Designing a minibinder for a Notoacmeibacter response regulator

A methionine sits midway along a helix of our target, a response regulator from Notoacmeibacter, with hydrophobic neighbors on one side and a run of acidic residues on the other. Against this surface we place a helical minibinder of 80 residues. All the structures and binding outcomes here are computational predictions rather than experimental measurements.

The target sequence is: MMTFLFKNILIVEDEMLIAMDAEESLESAGHGVVKVARTVSEALSILREQVVDAALLDFNLPDGTSIPIARWLEEHGVPYAIVTSQSPRHLFRENLPRSPIYQKPSDYAAIAQDLARAA

The starting binder is: PPPMTEEQREKFFEALRDFQRAVEEKEESGEPLSPEEEEELRRLYERAKKELRKWHRANPDARIDWSEVRARLRRERAAQ

Here is the predicted structure of the unmutated complex.
């Protein structure tokens, strides 16, 4: 049975081993990963220049939170999830975008599947 | 799936260590990558991903504790 697969996932994560784990998990599930970004500014640059059909965002990045990335994605109708080391309840009080929030460690392929179902 | 042997677990950690060390050394140098260095990083990255796939197949209900992995890698580097 075929499942919906994203072709151009953007991963935004500054810890390279975690980013590699995410990329491997997504690719093993049949998704395409277009880029890994390590900062907010890098992620926004990629979004302006390349087709992205889903995104997985760490919340805290070296140059700020991923909130500007999330707002861009919402404005352009691109599904995304936040994956964070913090408790999701703690982040709720920060007026976060309306998105799924997952706590690390996470199953990135399962998150992508959840996004595909909600889209 | 059969559990990983000690040899397989050691290959997993070795692949992760080799990739992480190469990334850290290039970040510390600040110099642009040569084409040869880019290809070597690509090989290390792909090898580590292959070992991650094997680990996940052997441990389908477990998730990697990256804080513990990073701590282990830091201890190994400090001992050198």
């Amino acid at each position: 049975m075929m499942t919906f697969l994203f072709k151009n996932i953007l991963i935004v994560e500054d810890e390279m081993l975690i980013a590699m784990d995410a990329e491997e998990s997504l690719e093993s599930a049949g998704h395409g990963v277009v880029k890994v970004a390590r900062t907010v500014s890098e992620a926004l640059s990629i979004l302006r220049e390349q087709v992205v059909d889903a995104a997985l965002l760490d919340f805290n990045l070296p140059d700020g939170t991923s909130i500007p990335i999330a707002r861009w994605l919402e404005e352009h109708g691109v599904p995304y999830a936040i994956v964070t080391s913090q408790s999701p309840r703690h982040l709720f009080r920060e007026n976060l975008p309306r998105s799924p929030i997952y706590q690390k460690p996470s199953d990135y392929a399962a998150i992508a599947q959840d996004l595909a179902r909600a889209a | 799936p059969p559990p990983m042997t000690e040899e397989q677990r050691e290959k997993f950690f070795e692949a992760l260590r080799d990739f992480q060390r190469a990334v850290e050394e290039k970040e510390e140098s600040g110099e642009p990558l040569s084409p040869e260095e880019e290809e070597e990083l690509r090989r290390l990255y792909e090898r580590a991903k292959k070992e991650l796939r094997k680990w996940h197949r052997a441990n389908p209900d477990a998730r990697i504790d990256w804080s513990e992995v990073r701590a282990r890698l830091r201890r190994e580097r400090a001992a050198q």

At the outset, the binder's first helix touches target Leu17, Met20 and Arg38. Its second lies along target Met20 and the acids that follow, and its third meets target Glu15, Leu17, Ile18 and Asp21. A script makes each variant by swapping residues in the best binder so far, which we call the incumbent.

We begin with p.Glu27Lys+p.Arg53Gln. Binder Glu27, in the first helix, forms a salt bridge with target Arg38, while binder Arg53, in the second, lies against target Glu24 and pairs with its charge. The variant ranks lower. Lys27 finds no steady partner, Gln53 only grazes target Glu27, and the binder shifts. Losing both salt bridges is a likely cause, though we cannot divide the blame between the swaps.

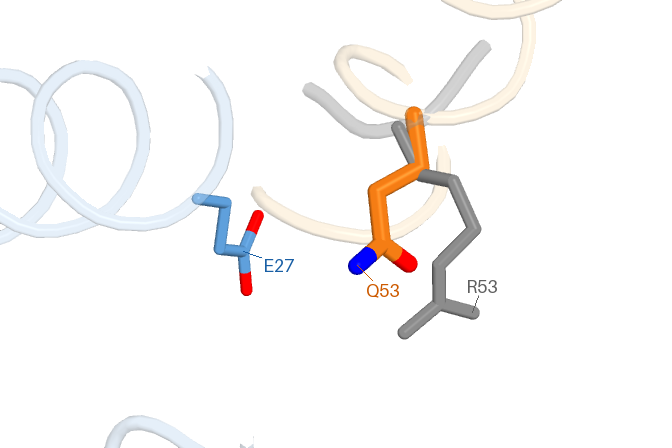
The p.Arg53Gln swap near target Glu27, with the old binder laid onto the new pose, the old side chain gray, the new one orange and the target blue. Throughout, dashed lines are the polar contacts of just the one model drawn; a bond that most other predictions lack is treated as absent in the text.

With p.Arg53Tyr, an aromatic ring replaces that same partner of target Glu24. The calculation strongly disfavors it and cannot place the binder with confidence. Tyrosine probably supplies neither the charge nor the flexible reach that suits this acidic patch.

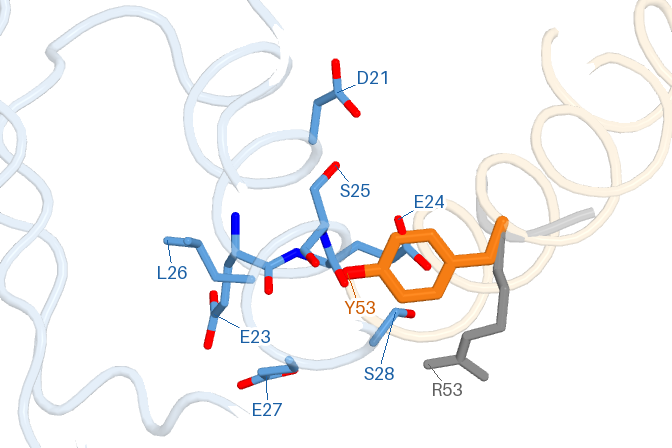
The p.Arg53Tyr variant laid onto the earlier pose, near target Asp21, Glu24, Glu27 and Ser28.

One helical turn away, p.Lys49Glu reverses the charge of a lysine that rests on target Met20 and Glu24 and bridges to target Glu23 and Glu27. This is predicted to impair binding severely. No reliable arrangement emerges, plausibly because an acid now faces a cluster of acids.

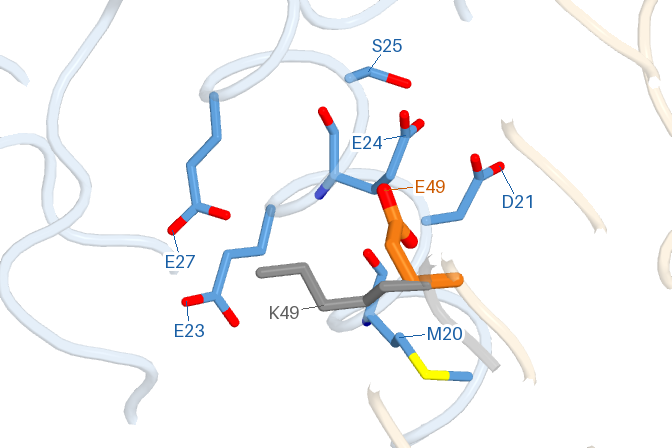
The p.Lys49Glu variant laid onto the earlier pose, facing target Met20, Glu23, Glu24 and Glu27.

The swap p.Arg53Glu also reverses a charge, at the arginine paired with target Glu24. It ranks below the incumbent. Glu53 makes no lasting contact, and in the shifted pose binder His56 reaches target Glu24 while the bridge to target Arg38 is lost. The arginine at 53 may help hold the whole binder in register.

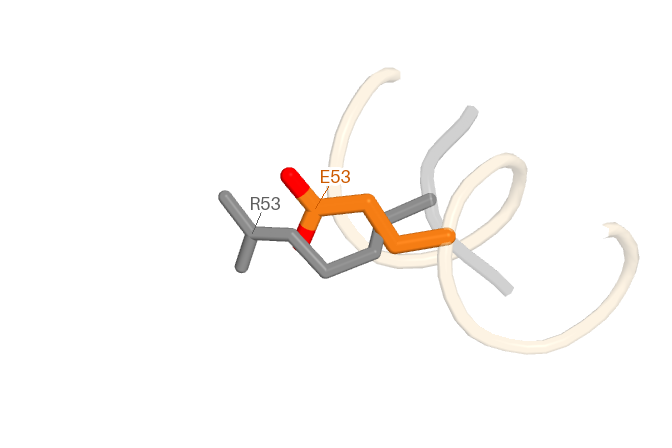
The p.Arg53Glu swap, with the old binder laid onto the new pose and no target residue near enough to draw.

Now take p.Tyr45His, in the second helix, where tyrosine leans on target Met20 and hydrogen-bonds to target Glu23. The ranking is essentially unchanged, and the starting design stays. Histidine keeps the methionine contact but loses the hydrogen bond, while binder Gln20 and Val23 pick up target Met16, perhaps in compensation.

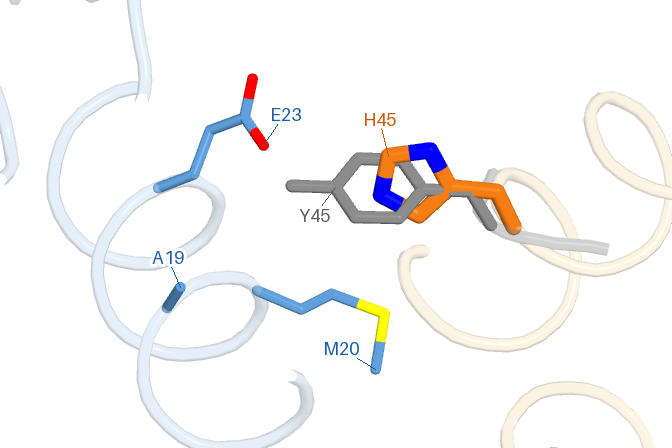
The p.Tyr45His swap beside target Ala19, Met20 and Glu23.

In p.Tyr45Trp+p.Ile64Thr, that tyrosine changes along with a loop isoleucine that only brushes target Asp21 and Pro105. The calculation has no real preference, so the incumbent stays. Trp45 spreads over target Met16, Ala19, Met20, Glu23 and Val36 and retains the hydrogen bond, while Thr64 skims target Pro105. Binder Glu46 also comes near the like charge of target Glu23. A wider footprint evidently does not guarantee a higher rank.

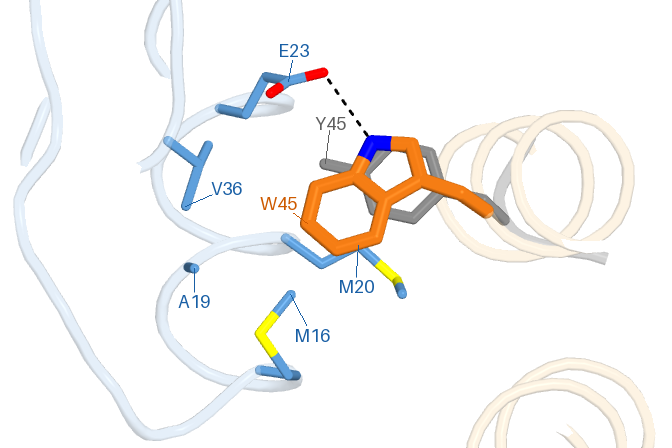
The p.Tyr45Trp swap among target Met16, Ala19, Met20, Glu23 and Val36.

What about p.Tyr45Trp alone, replacing the ring that meets target Met20 and Glu23? It is favored by the calculation and becomes the incumbent. Tryptophan covers target Met16, Met20 and Glu23 and still hydrogen-bonds to the glutamate, so it seems to add nonpolar surface without sacrificing a donor. The comparison suggests that Thr64 offsets this benefit in the paired variant.

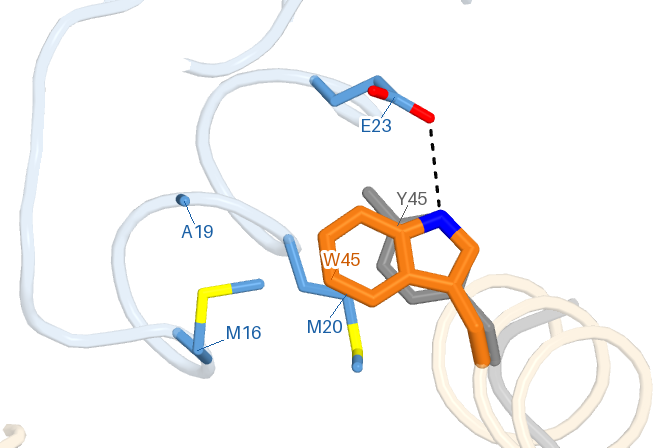
The p.Tyr45Trp swap with target Met16, Ala19, Met20 and Glu23.

The variant p.Leu52Trp puts the same ring farther along the second helix, where leucine nestles against target Met20 and Asp21. It ranks far lower, with no dependable pose. This central position probably lacks room for so large a side chain.

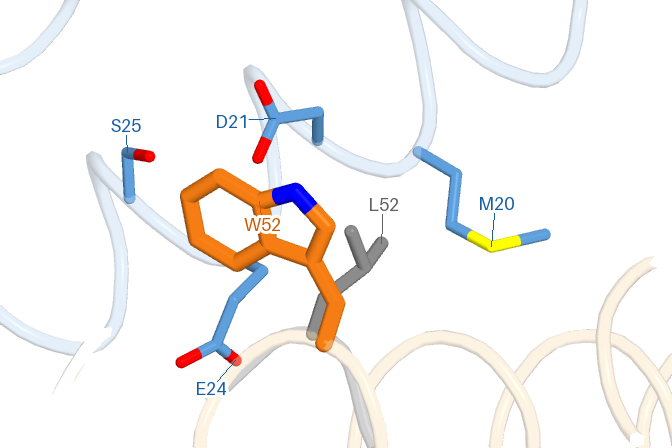
The p.Leu52Trp variant laid onto the earlier pose, by target Met20, Asp21, Glu24 and Ser25.

Back in the first helix, p.Glu27Phe removes the binder's salt bridge to target Arg38. The result is about level with the incumbent, and glutamate stays. The phenyl ring lies against that arginine, and binder Phe19 gains contact with target Leu17. Packing can apparently stand in for charge pairing here.

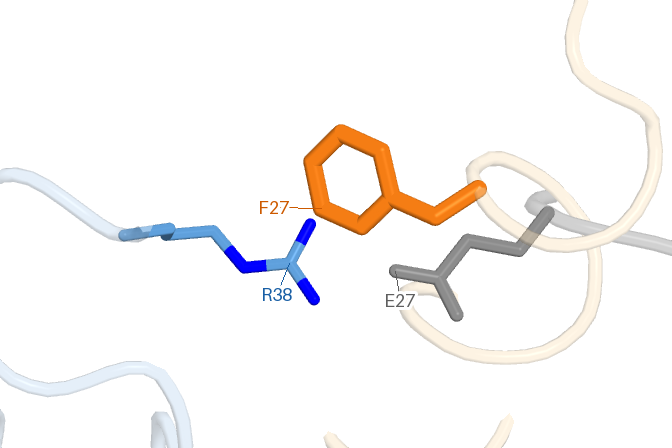
The p.Glu27Phe swap next to target Arg38.

Next comes p.Arg63Leu+p.Arg70Lys. Binder Arg63, in the loop, touches target Pro105, and binder Arg70, in the third helix, rests against target Glu15 in a salt bridge. The pair is predicted to stabilize the complex, and both swaps carry forward. Leu63 lies along target Pro105, Ser106 and Asp107, while Lys70 preserves the arginine's contacts. The broader loop contact is a tempting explanation, but neither swap is tested alone.

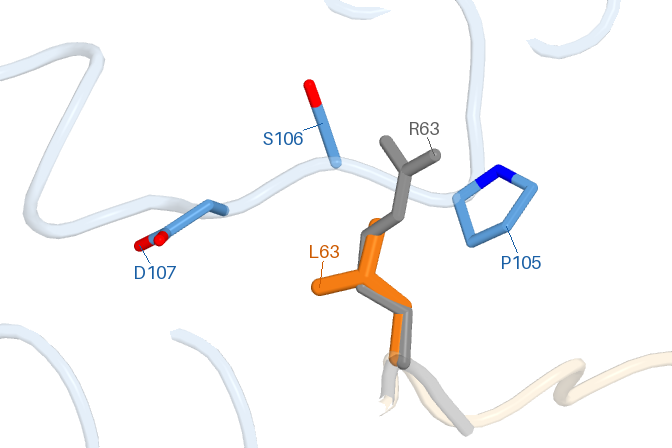
The p.Arg63Leu swap alongside target Pro105, Ser106 and Asp107.

Next door, p.Ile64Asp changes the loop residue that lightly touches target Asp21 and Pro105. It is heavily disfavored, and the binder's placement becomes uncertain. A carboxylate near target Asp21 may be repelled. Given the apparent cost of threonine here, isoleucine's hydrophobic bulk may also support the loop.

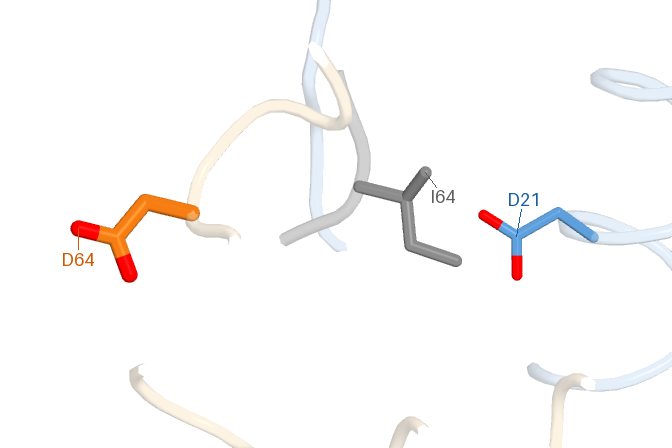
The p.Ile64Asp variant laid onto the earlier pose, near target Asp21.

With p.Arg53Phe, we return to the arginine that still lies against target Glu24. The prediction is a sharply destabilized complex, without a trustworthy pose. As with tyrosine, a rigid, uncharged ring seems a poor match for this acidic surface.

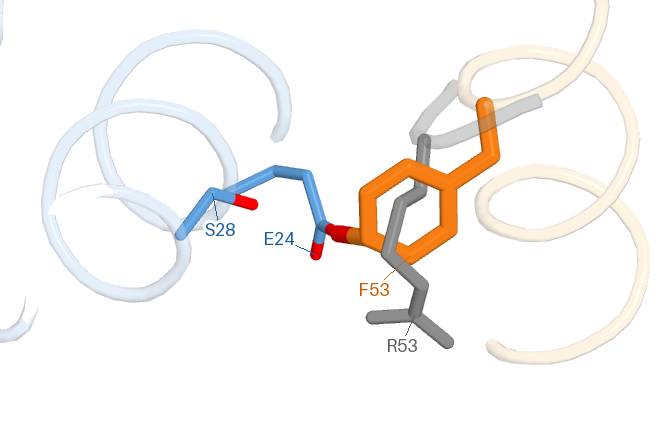
The p.Arg53Phe swap with target Glu24 and Ser28.

In p.Leu52Ile, the side chain on target Met20 and Asp21 keeps its size but moves its branch point. This variant ranks higher and takes over as incumbent. Ile52 holds both contacts and adds target Glu24, although binder Lys70 loses its packing against target Glu15. Set beside the tryptophan result, this suggests a snug space that rewards shape over bulk.

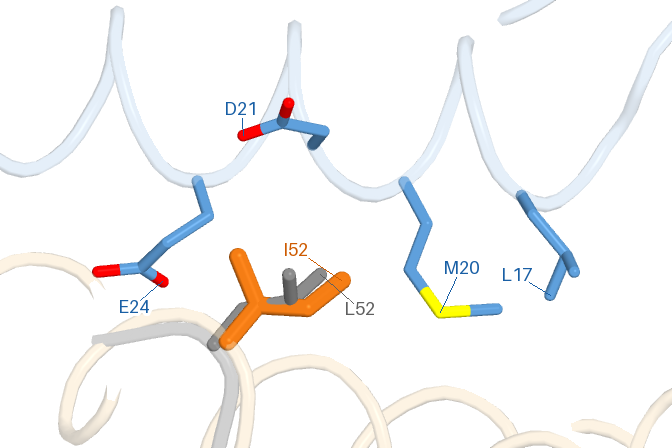
The p.Leu52Ile swap amid target Leu17, Met20, Asp21 and Glu24.

The swap p.Glu46Asp shortens a second-helix acid that sits near the like charge of target Glu23. It is predicted to impair binding. Asp46 has no steady target contact, and binder Trp45 loses its packing on target Glu23, though binder Val23 gains target Met16. Disturbing the tryptophan may cost more than easing the repulsion saves, and aspartate is also generally less suited to helices.

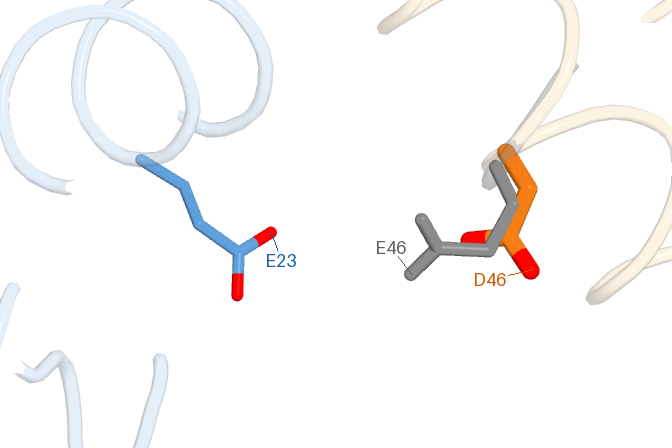
The p.Glu46Asp swap near target Glu23.

Consider p.Val23Phe+p.Trp66His. Binder Val23, in the first helix, has no stable hold on the target, whereas Trp66, in the third, covers target Leu17, Ile18 and Asp21 and hydrogen-bonds to that aspartate. The calculation favors the pair, and we keep both. Phe23 reaches target Met16 and Arg38, and His66 reproduces the tryptophan's contacts with a smaller ring. The new packing may explain the gain, but the two contributions cannot be separated.

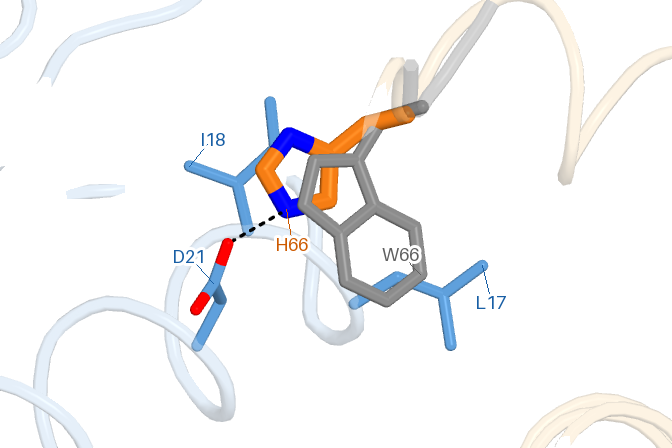
The p.Trp66His swap against target Leu17, Ile18 and Asp21.

The variant p.Lys49Trp+p.Leu73His replaces the lysine that spans target Met20, Glu23 and Glu24 and bridges to target Glu23 and Glu27, along with a third-helix leucine that grazes target Leu17. It falls far below the incumbent, and no convincing pose is found. Losing the lysine's charge would fit the earlier glutamate result, although His73 may contribute.

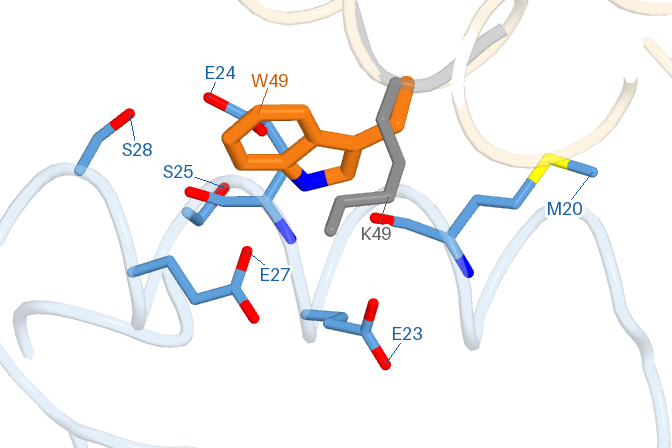
The p.Lys49Trp swap, with the variant laid onto the earlier pose, near target Met20, Glu23, Glu24 and Glu27.

In p.His66Asn, an amide replaces the ring that contacts target Leu17 and Ile18 and hydrogen-bonds to target Asp21. Predicted binding is greatly impaired. Asn66 still touches the two hydrophobic residues, but it leaves Asp21 and bonds to target Glu15 instead, while binder Ile64 and Val69 settle against target Leu17. Since tryptophan and histidine both reach the aspartate, a ring that donates a hydrogen bond there seems important.

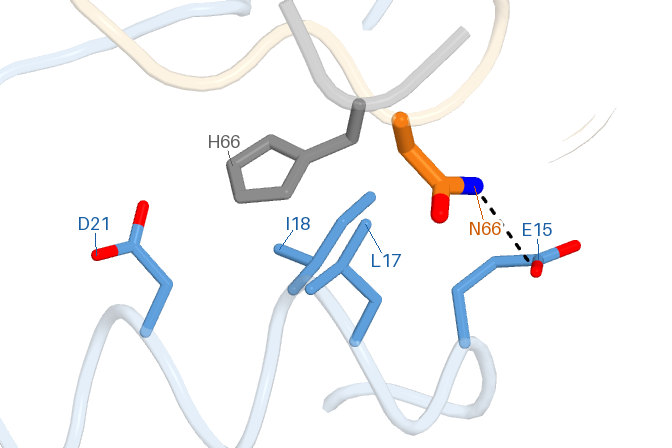
The p.His66Asn swap with target Glu15, Leu17, Ile18 and Asp21.

The best design overall therefore carries p.Val23Phe+p.Tyr45Trp+p.Leu52Ile+p.Arg63Leu+p.Trp66His+p.Arg70Lys. It ranks far higher than the starting binder, and its interface is predicted with confidence.

Its sequence is: PPPMTEEQREKFFEALRDFQRAFEEKEESGEPLSPEEEEELRRLWERAKKEIRKWHRANPDALIDHSEVKARLRRERAAQ

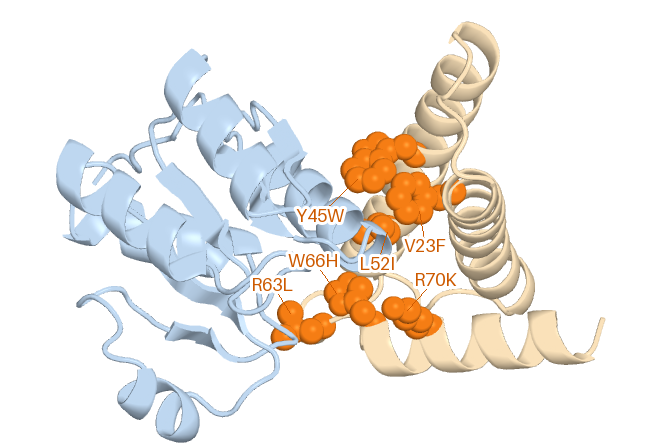
The whole final complex, with the target pale blue, the binder pale orange and the side chains that differ from the start as orange spheres.

So what does this target want? The predictions favor hydrophobic cover for target Met16, Leu17 and Met20, supplied by binder Leu16, Phe19, Phe23, Trp45, Ala48 and Ile52. Single swaps give the clearest support to a large aromatic hydrogen-bond donor at position 45 and a compact, branched side chain at 52. Phe23 and the loop's Leu63 extend the packing, though each is favored only as part of a pair.

Around that core, the predictions favor partners for the target's acids. That means long, positive side chains at binder positions 49 and 53 for target Glu23, Glu24 and Glu27, and a hydrogen-bonding ring at 66 for target Asp21. The best design also retains His56 against that aspartate and a positive charge at 70 for target Glu15, while binder position 27 tolerates either glutamate or phenylalanine beside target Arg38.

The calculations argue against acids at binder positions 49 and 53, aromatic rings at 53 and probably 49, tryptophan at 52, aspartate at 46 or 64, and asparagine at 66. They favor adding nonpolar contact where there is room, while keeping the target's acidic residues paired.